The target is a DUF3144 domain-containing protein from Xanthomonadaceae.

Target sequence: MSQQDTPAPGTVGTPLDPAFFDCVNQYLELTNKHAQQHGLKRTSIAALYAAARFNAHVYLSVEGDAAAARSEFLDYMTTLYRRMLNEHLDGLGQERNIAVGESELAAEYAALQAAQAAAANADKPE

Starting binder: MKTKFEAYYDAFEELLEEAYEQGDYSYLIFIFLLFYKPARKELSKDELDKFYELFDYYDEKFEQ

Predicted starting complex, target first:
Amino acid sequence: MSQQDTPAPGTVGTPLDPAFFDCVNQYLELTNKHAQQHGLKRTSIAALYAAARFNAHVYLSVEGDAAAARSEFLDYMTTLYRRMLNEHLDGLGQERNIAVGESELAAEYAALQAAQAAAANADKPE
Amino acid sequence: MKTKFEAYYDAFEELLEEAYEQGDYSYLIFIFLLFYKPARKELSKDELDKFYELFDYYDEKFEQ
Repeated sequence: MSQQDTPAPGTVGTPLDPAFFDCVNQYLELTNKHAQQHGLKRTSIAALYAAARFNAHVYLSVEGDAAAARSEFLDYMTTLYRRMLNEHLDGLGQERNIAVGESELAAEYAALQAAQAAAANADKPE
Repeated sequence: MKTKFEAYYDAFEELLEEAYEQGDYSYLIFIFLLFYKPARKELSKDELDKFYELFDYYDEKFEQ
């Protein structure tokens, strides 16, 4: 929290204002509408294309040395997207009872599950 | 004895520090999303504000 009128977190690559999930849901509503009109595969490619173009725009708007930081930016974006894709495959597979194979996020899930177990112990009767 | 908030917060802090130590900004973003989603179902608004404050602290360190 800043006292200098510093912009909220959420410059390049941060998804972190409290309305984030409302924004995500709006995008999903749009992709669902387009999938009804054009099919799932075409919509998936269009959404990925639009995301890539927007993120390239953001990069060029904020990066002071675009040539020097290009590889780092591409690695950052693809690594983040891969992690998100892993999480959603895992979550949707579980929700739909579809076997999706081994997740790349096992260590992260273990850390979260340990925190949840500790939280459950804090709630136990004295 | 840890409260429910402290259980989530301590684990979250350790992973954010790891992301910072490794210089891995994409991991910082991902850990926030991974922890905040379940935490918002169990913690109060004031407690979730502390998640944002901690993330902002590390996000600012990456900007330095």

All structures and binding outcomes here are computer predictions, not measurements.

## Trial 1

Tyr8Phe/Pro38Ile/Glu63Gln is evaluated against the starting binder, and the predicted effect on binding is unfavorable. Originally, Tyr8 in the first helix rests on target Gln116 and Ala119, Pro38 in the second meets target Leu112, and Glu63 has no lasting contact. The variant has no reliable modelled pose, and no single edit can be blamed. The starting binder remains the current lead.

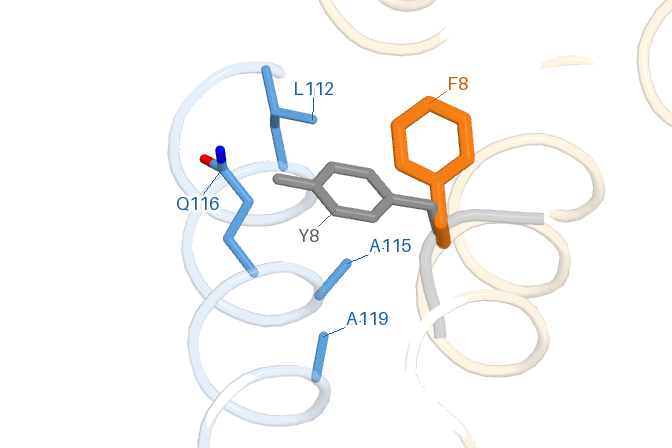
Tyr8Phe near target Leu112, Gln116 and Ala119, with the old side chain gray, the new one orange and target residues blue. Dashes in these pictures mark polar contacts in a single prediction; the text follows the consensus of the predictions, so the two can differ.

## Trial 2

Ser26Phe sends predicted binding sharply downward. In the second helix, Ser26 sits against target Tyr76 and Leu80 and hydrogen-bonds to target Arg83. Phenylalanine cannot make that bond and may be too bulky here, since no dependable complex emerges.

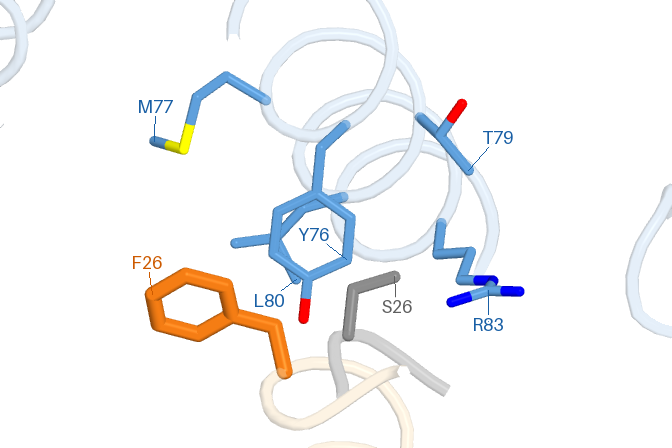
Ser26Phe near target Tyr76, Leu80 and Arg83.

## Trial 3

With Phe32Tyr, the binder is predicted to bind more tightly. This second-helix ring still lies against target Leu16, and now also hydrogen-bonds to its backbone. The added hydroxyl plausibly helps secure that target loop. Binder Tyr25, Phe30 and Leu34 also pick up target Thr11, Met84 and Glu87, respectively. The variant becomes the current lead.

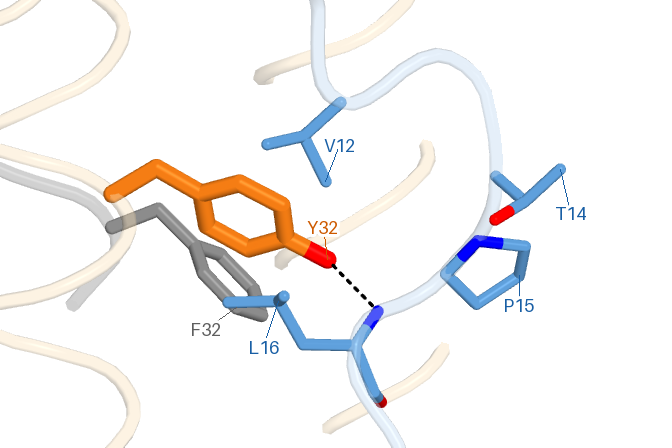
Phe32Tyr near target Val12, Pro15 and Leu16.

## Trial 4

The Ala11Lys variant is expected to bind about as tightly as the current lead. Ala11, in the first helix, only grazes target Ala111 and Ala115, while the longer lysine settles against Ala115. Losses elsewhere, including the hydrogen bond from binder Tyr36 to target Leu16, may offset that gain. The edit is not kept.

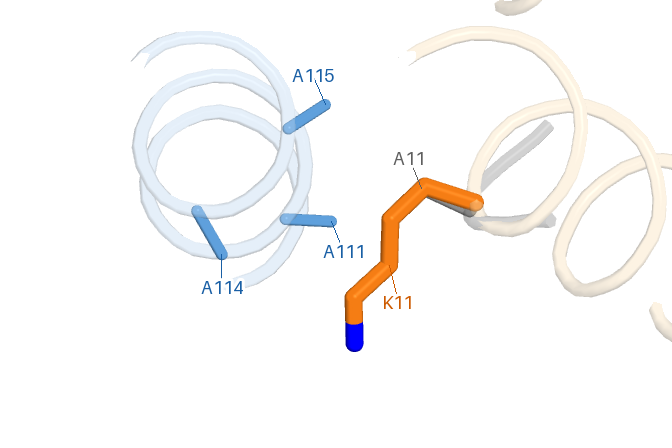
Ala11Lys near target Ala111 and Ala115.

## Trial 5

For Lys4Met, the computed call on binding is unfavorable. Both side chains reach from the first helix to target Ala119, but only lysine forms a salt bridge with target Asp123. Losing that charge pair probably contributes, so Lys4 stays.

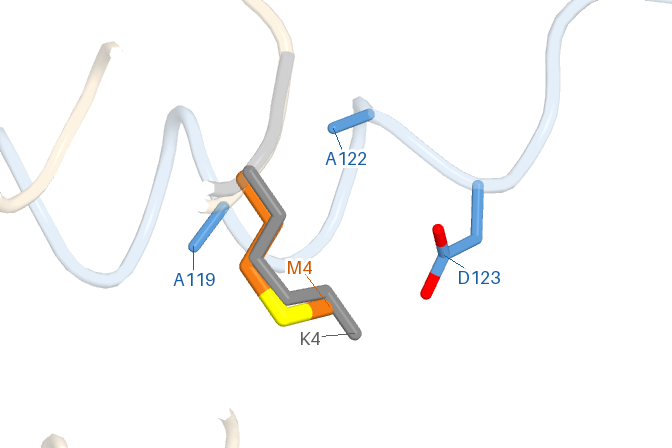
Lys4Met near target Ala119 and Asp123.

## Trial 6

Tyr36Phe moves predicted binding downward. From the second helix, Tyr36 contacts target Leu16, Asp17 and Phe21 and hydrogen-bonds to the Leu16 backbone. Phenylalanine merely brushes Phe21, suggesting that the hydroxyl holds the ring in place. The current lead stands.

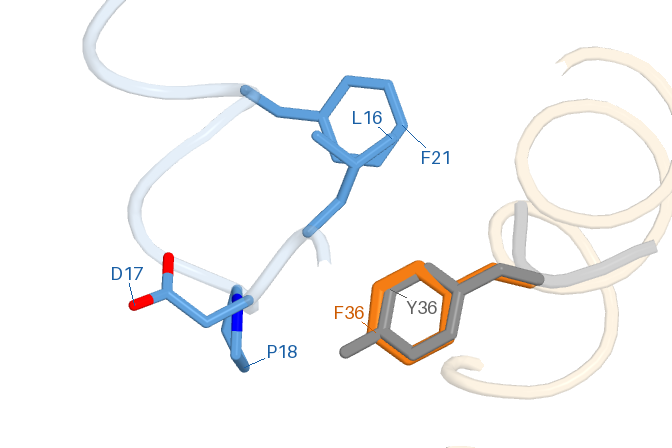
Tyr36Phe near target Leu16, Asp17 and Phe21.

## Trial 7

Once Tyr36Val is introduced, the binder is predicted to bind more loosely. Valine also makes only glancing contact with target Phe21. It seems to lack both the reach and the polar tip needed to engage the target loop, and is dropped.

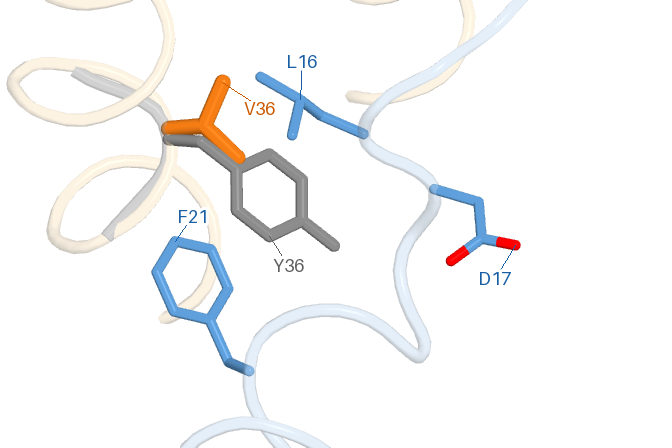
Tyr36Val near target Leu16, Asp17 and Phe21.

## Trial 8

The Tyr25Glu/Leu34Lys/Phe55Leu variant is expected to bind far less tightly than the current lead. Beforehand, Tyr25 touches target Thr11 and Tyr76, Leu34 lies against target Glu87, Glu108 and Leu112, and Phe55 in the third helix has no persistent partner. Afterwards, the binder cannot be placed reliably. New charges at packed positions could be responsible, but the edits are not tested separately. None is kept.

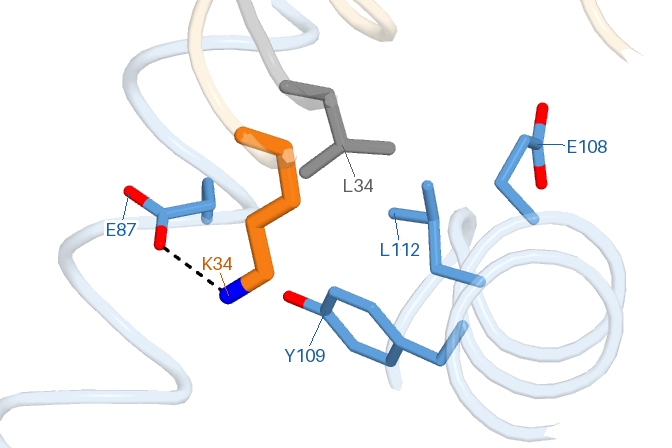
Leu34Lys near target Glu87, Glu108 and Leu112.

## Trial 9

The predicted effect of Tyr27Arg on binding is favorable. Early in the second helix, Tyr27 contacts target Arg83 and Glu108 and hydrogen-bonds to the latter. Arginine forms a salt bridge with Glu108 and still lies along Arg83. The attraction apparently outweighs having two positive charges close together. This variant becomes the current lead.

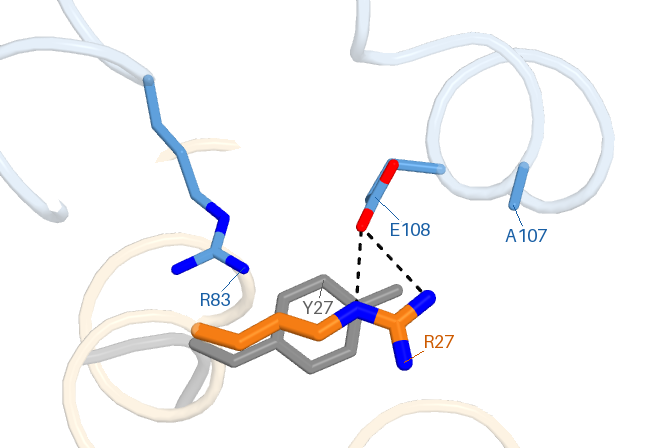
Tyr27Arg near target Arg83 and Glu108.

## Trial 10

Tyr25Arg/Ile29Val/Phe55Tyr shifts predicted binding upward. Arg25 keeps target Tyr76 but gives up target Ala8, the smaller Val29 keeps target Leu80 but gives up Tyr76, and Tyr55 meets target Val12 as phenylalanine did. Elsewhere, binder Tyr8, Phe35 and Tyr52 gain target Leu112, Ala111 and Val12, respectively. The binder may be seating better overall, though no single edit can be credited. All three enter the current lead.

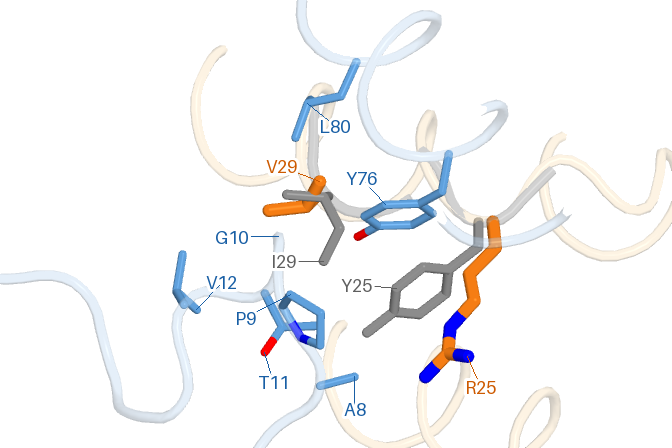
Ile29Val and Tyr25Arg near target Ala8, Tyr76 and Leu80.

## Trial 11

With Leu33Met, the binder is predicted to bind much as before. Leu33, midway along the second helix, touches target Leu16 and Phe20, whereas methionine reaches target Met84 instead. This looks like an even exchange of hydrophobic contacts, and Leu33 is retained.

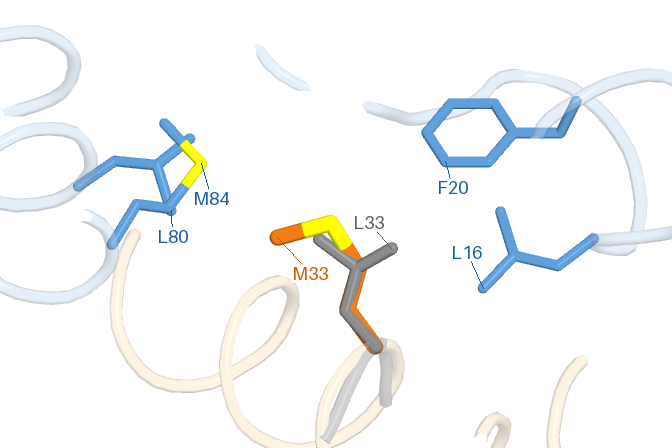
Leu33Met near target Leu16, Phe20 and Met84.

## Trial 12

The Tyr36Leu variant is expected to bind far less tightly than the current lead. Leucine cannot reproduce tyrosine's hydrogen bond to the target Leu16 backbone, and no credible pose is found. Hydrophobic bulk alone again seems insufficient, so Tyr36 stays.

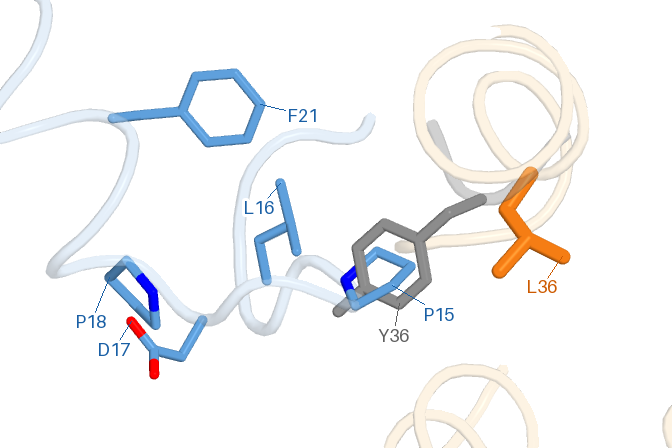
Tyr36Leu near target Leu16, Asp17 and Phe21.

## Trial 13

For Ser26Lys/Leu34Ile/Asp59Asn, the computed call on binding is strongly unfavorable. The edits replace the serine bonded to target Arg83, reshape the side chain against target Glu87, Glu108 and Leu112, and neutralize a third-helix residue that hardly reaches target Thr11. No trustworthy complex results. A long, positive lysine beside Arg83 is a plausible cause, but is not isolated. All three edits are discarded.

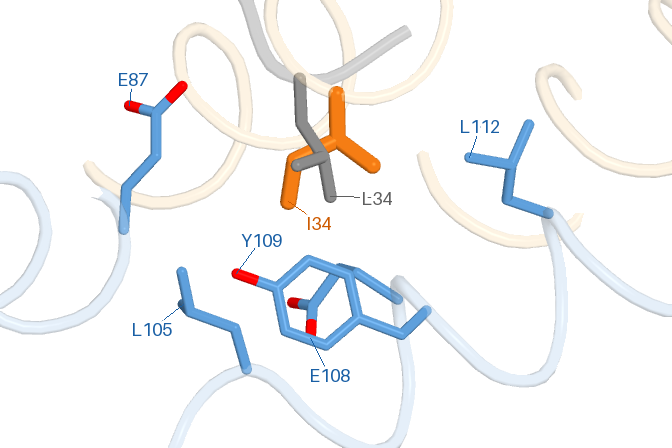
Leu34Ile near target Glu87, Glu108 and Leu112.

## Trial 14

Tyr36Phe, now made on the updated current lead, drives predicted binding steeply downward. Removing the hydroxyl that bonds to target Leu16 this time leaves no reliable pose. The contacts do not explain why the cost is greater than before. Tyr36 is retained.

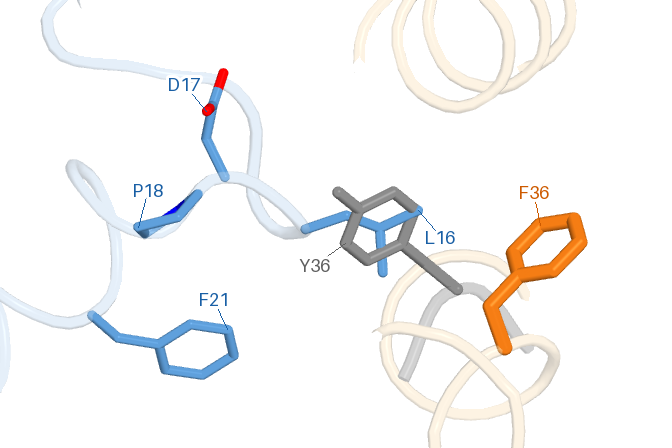
Tyr36Phe near target Leu16, Asp17 and Phe21.

## Trial 15

Once Ala7Tyr/Tyr8Thr/Tyr52Val is introduced, the binder is predicted to bind much more loosely. In the current lead, Ala7 fits against target Ala118 and Ala119, and Tyr8 covers target Leu112, Gln116 and Ala119. Tyr52, in the third helix, lines the target loop from Val12 to Pro15 and hydrogen-bonds to the Gly13 backbone. The variant has no dependable pose. Crowding at position 7 or the loss of either ring could explain this, and none of the edits is kept.

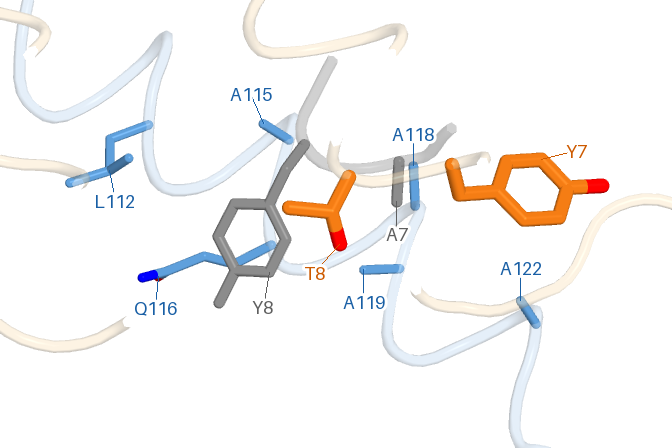
Ala7Tyr and Tyr8Thr near target Leu112, Gln116, Ala118 and Ala119.

## Trial 16

The Arg27Lys variant is expected to bind less tightly than the current lead. Lysine preserves the salt bridge to target Glu108 and the contact with target Arg83, but binder Leu34, Phe35 and Tyr36 lose target Glu87, Ala111 and Asp17, respectively. Arginine's broad, flat tip may position the helix better than charge alone can. Arg27 stays.

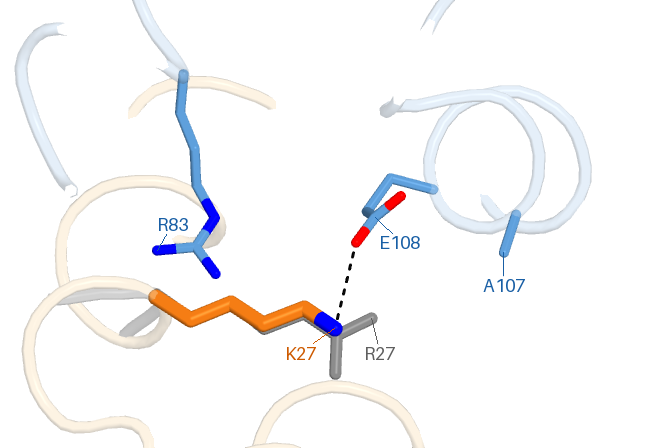
Arg27Lys near target Arg83 and Glu108.

## Trial 17

The predicted effect of Tyr52Leu on binding is unfavorable. Tyrosine runs along target Val12 to Pro15 and bonds to the Gly13 backbone, while leucine holds no lasting target contact. The ring, the hydroxyl or both probably matter, and the edit is dropped.

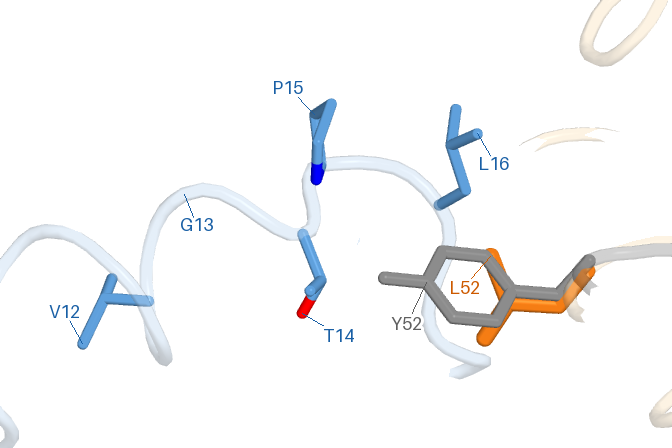
Tyr52Leu near target Val12, Gly13, Thr14 and Pro15.

## The resulting design

The best design comes from trial 10 and carries Tyr25Arg/Tyr27Arg/Ile29Val/Phe32Tyr/Phe55Tyr. Its modelled interface is confident, and its predicted binding is far better than the starting binder's.

Final binder: MKTKFEAYYDAFEELLEEAYEQGDRSRLVFIYLLFYKPARKELSKDELDKFYELYDYYDEKFEQ

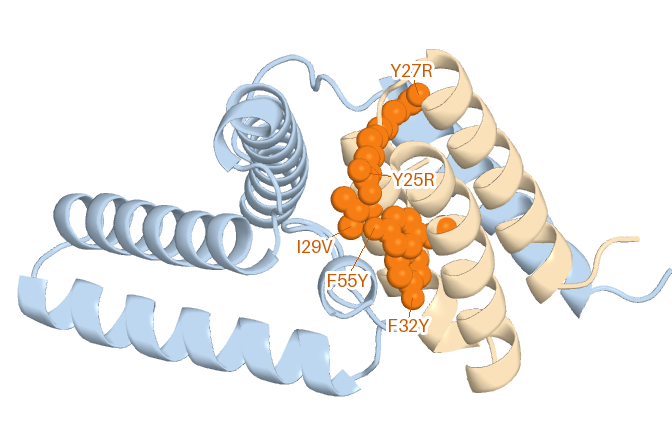
The final complex, with the target pale blue, the binder pale orange and side chains that differ from the start as orange spheres.

## What this target wants

The predictions favor tyrosines along the target's N-terminal loop, where they can both pack and bond to exposed backbone: binder positions 32 and 36 at target Leu16, and position 52 at target Gly13. They also favor positive side chains opposite target acids, with Lys4 facing Asp123 and arginine, in preference to lysine or tyrosine, at position 27 facing Glu108.

Small, polar Ser26 suits the site beside target Arg83. Binder Val29, Phe30, Leu33, Leu34 and Phe35 supply the second helix's hydrophobic face, and position 33 tolerates methionine. Ala7 and Tyr8 rest on the target's C-terminal helix, though these two and Leu34 are changed only in combinations, leaving their individual needs uncertain.

The predictions argue against phenylalanine at binder position 26, a neutral methionine at 4, and hydrophobic side chains without a hydroxyl at 36 or 52.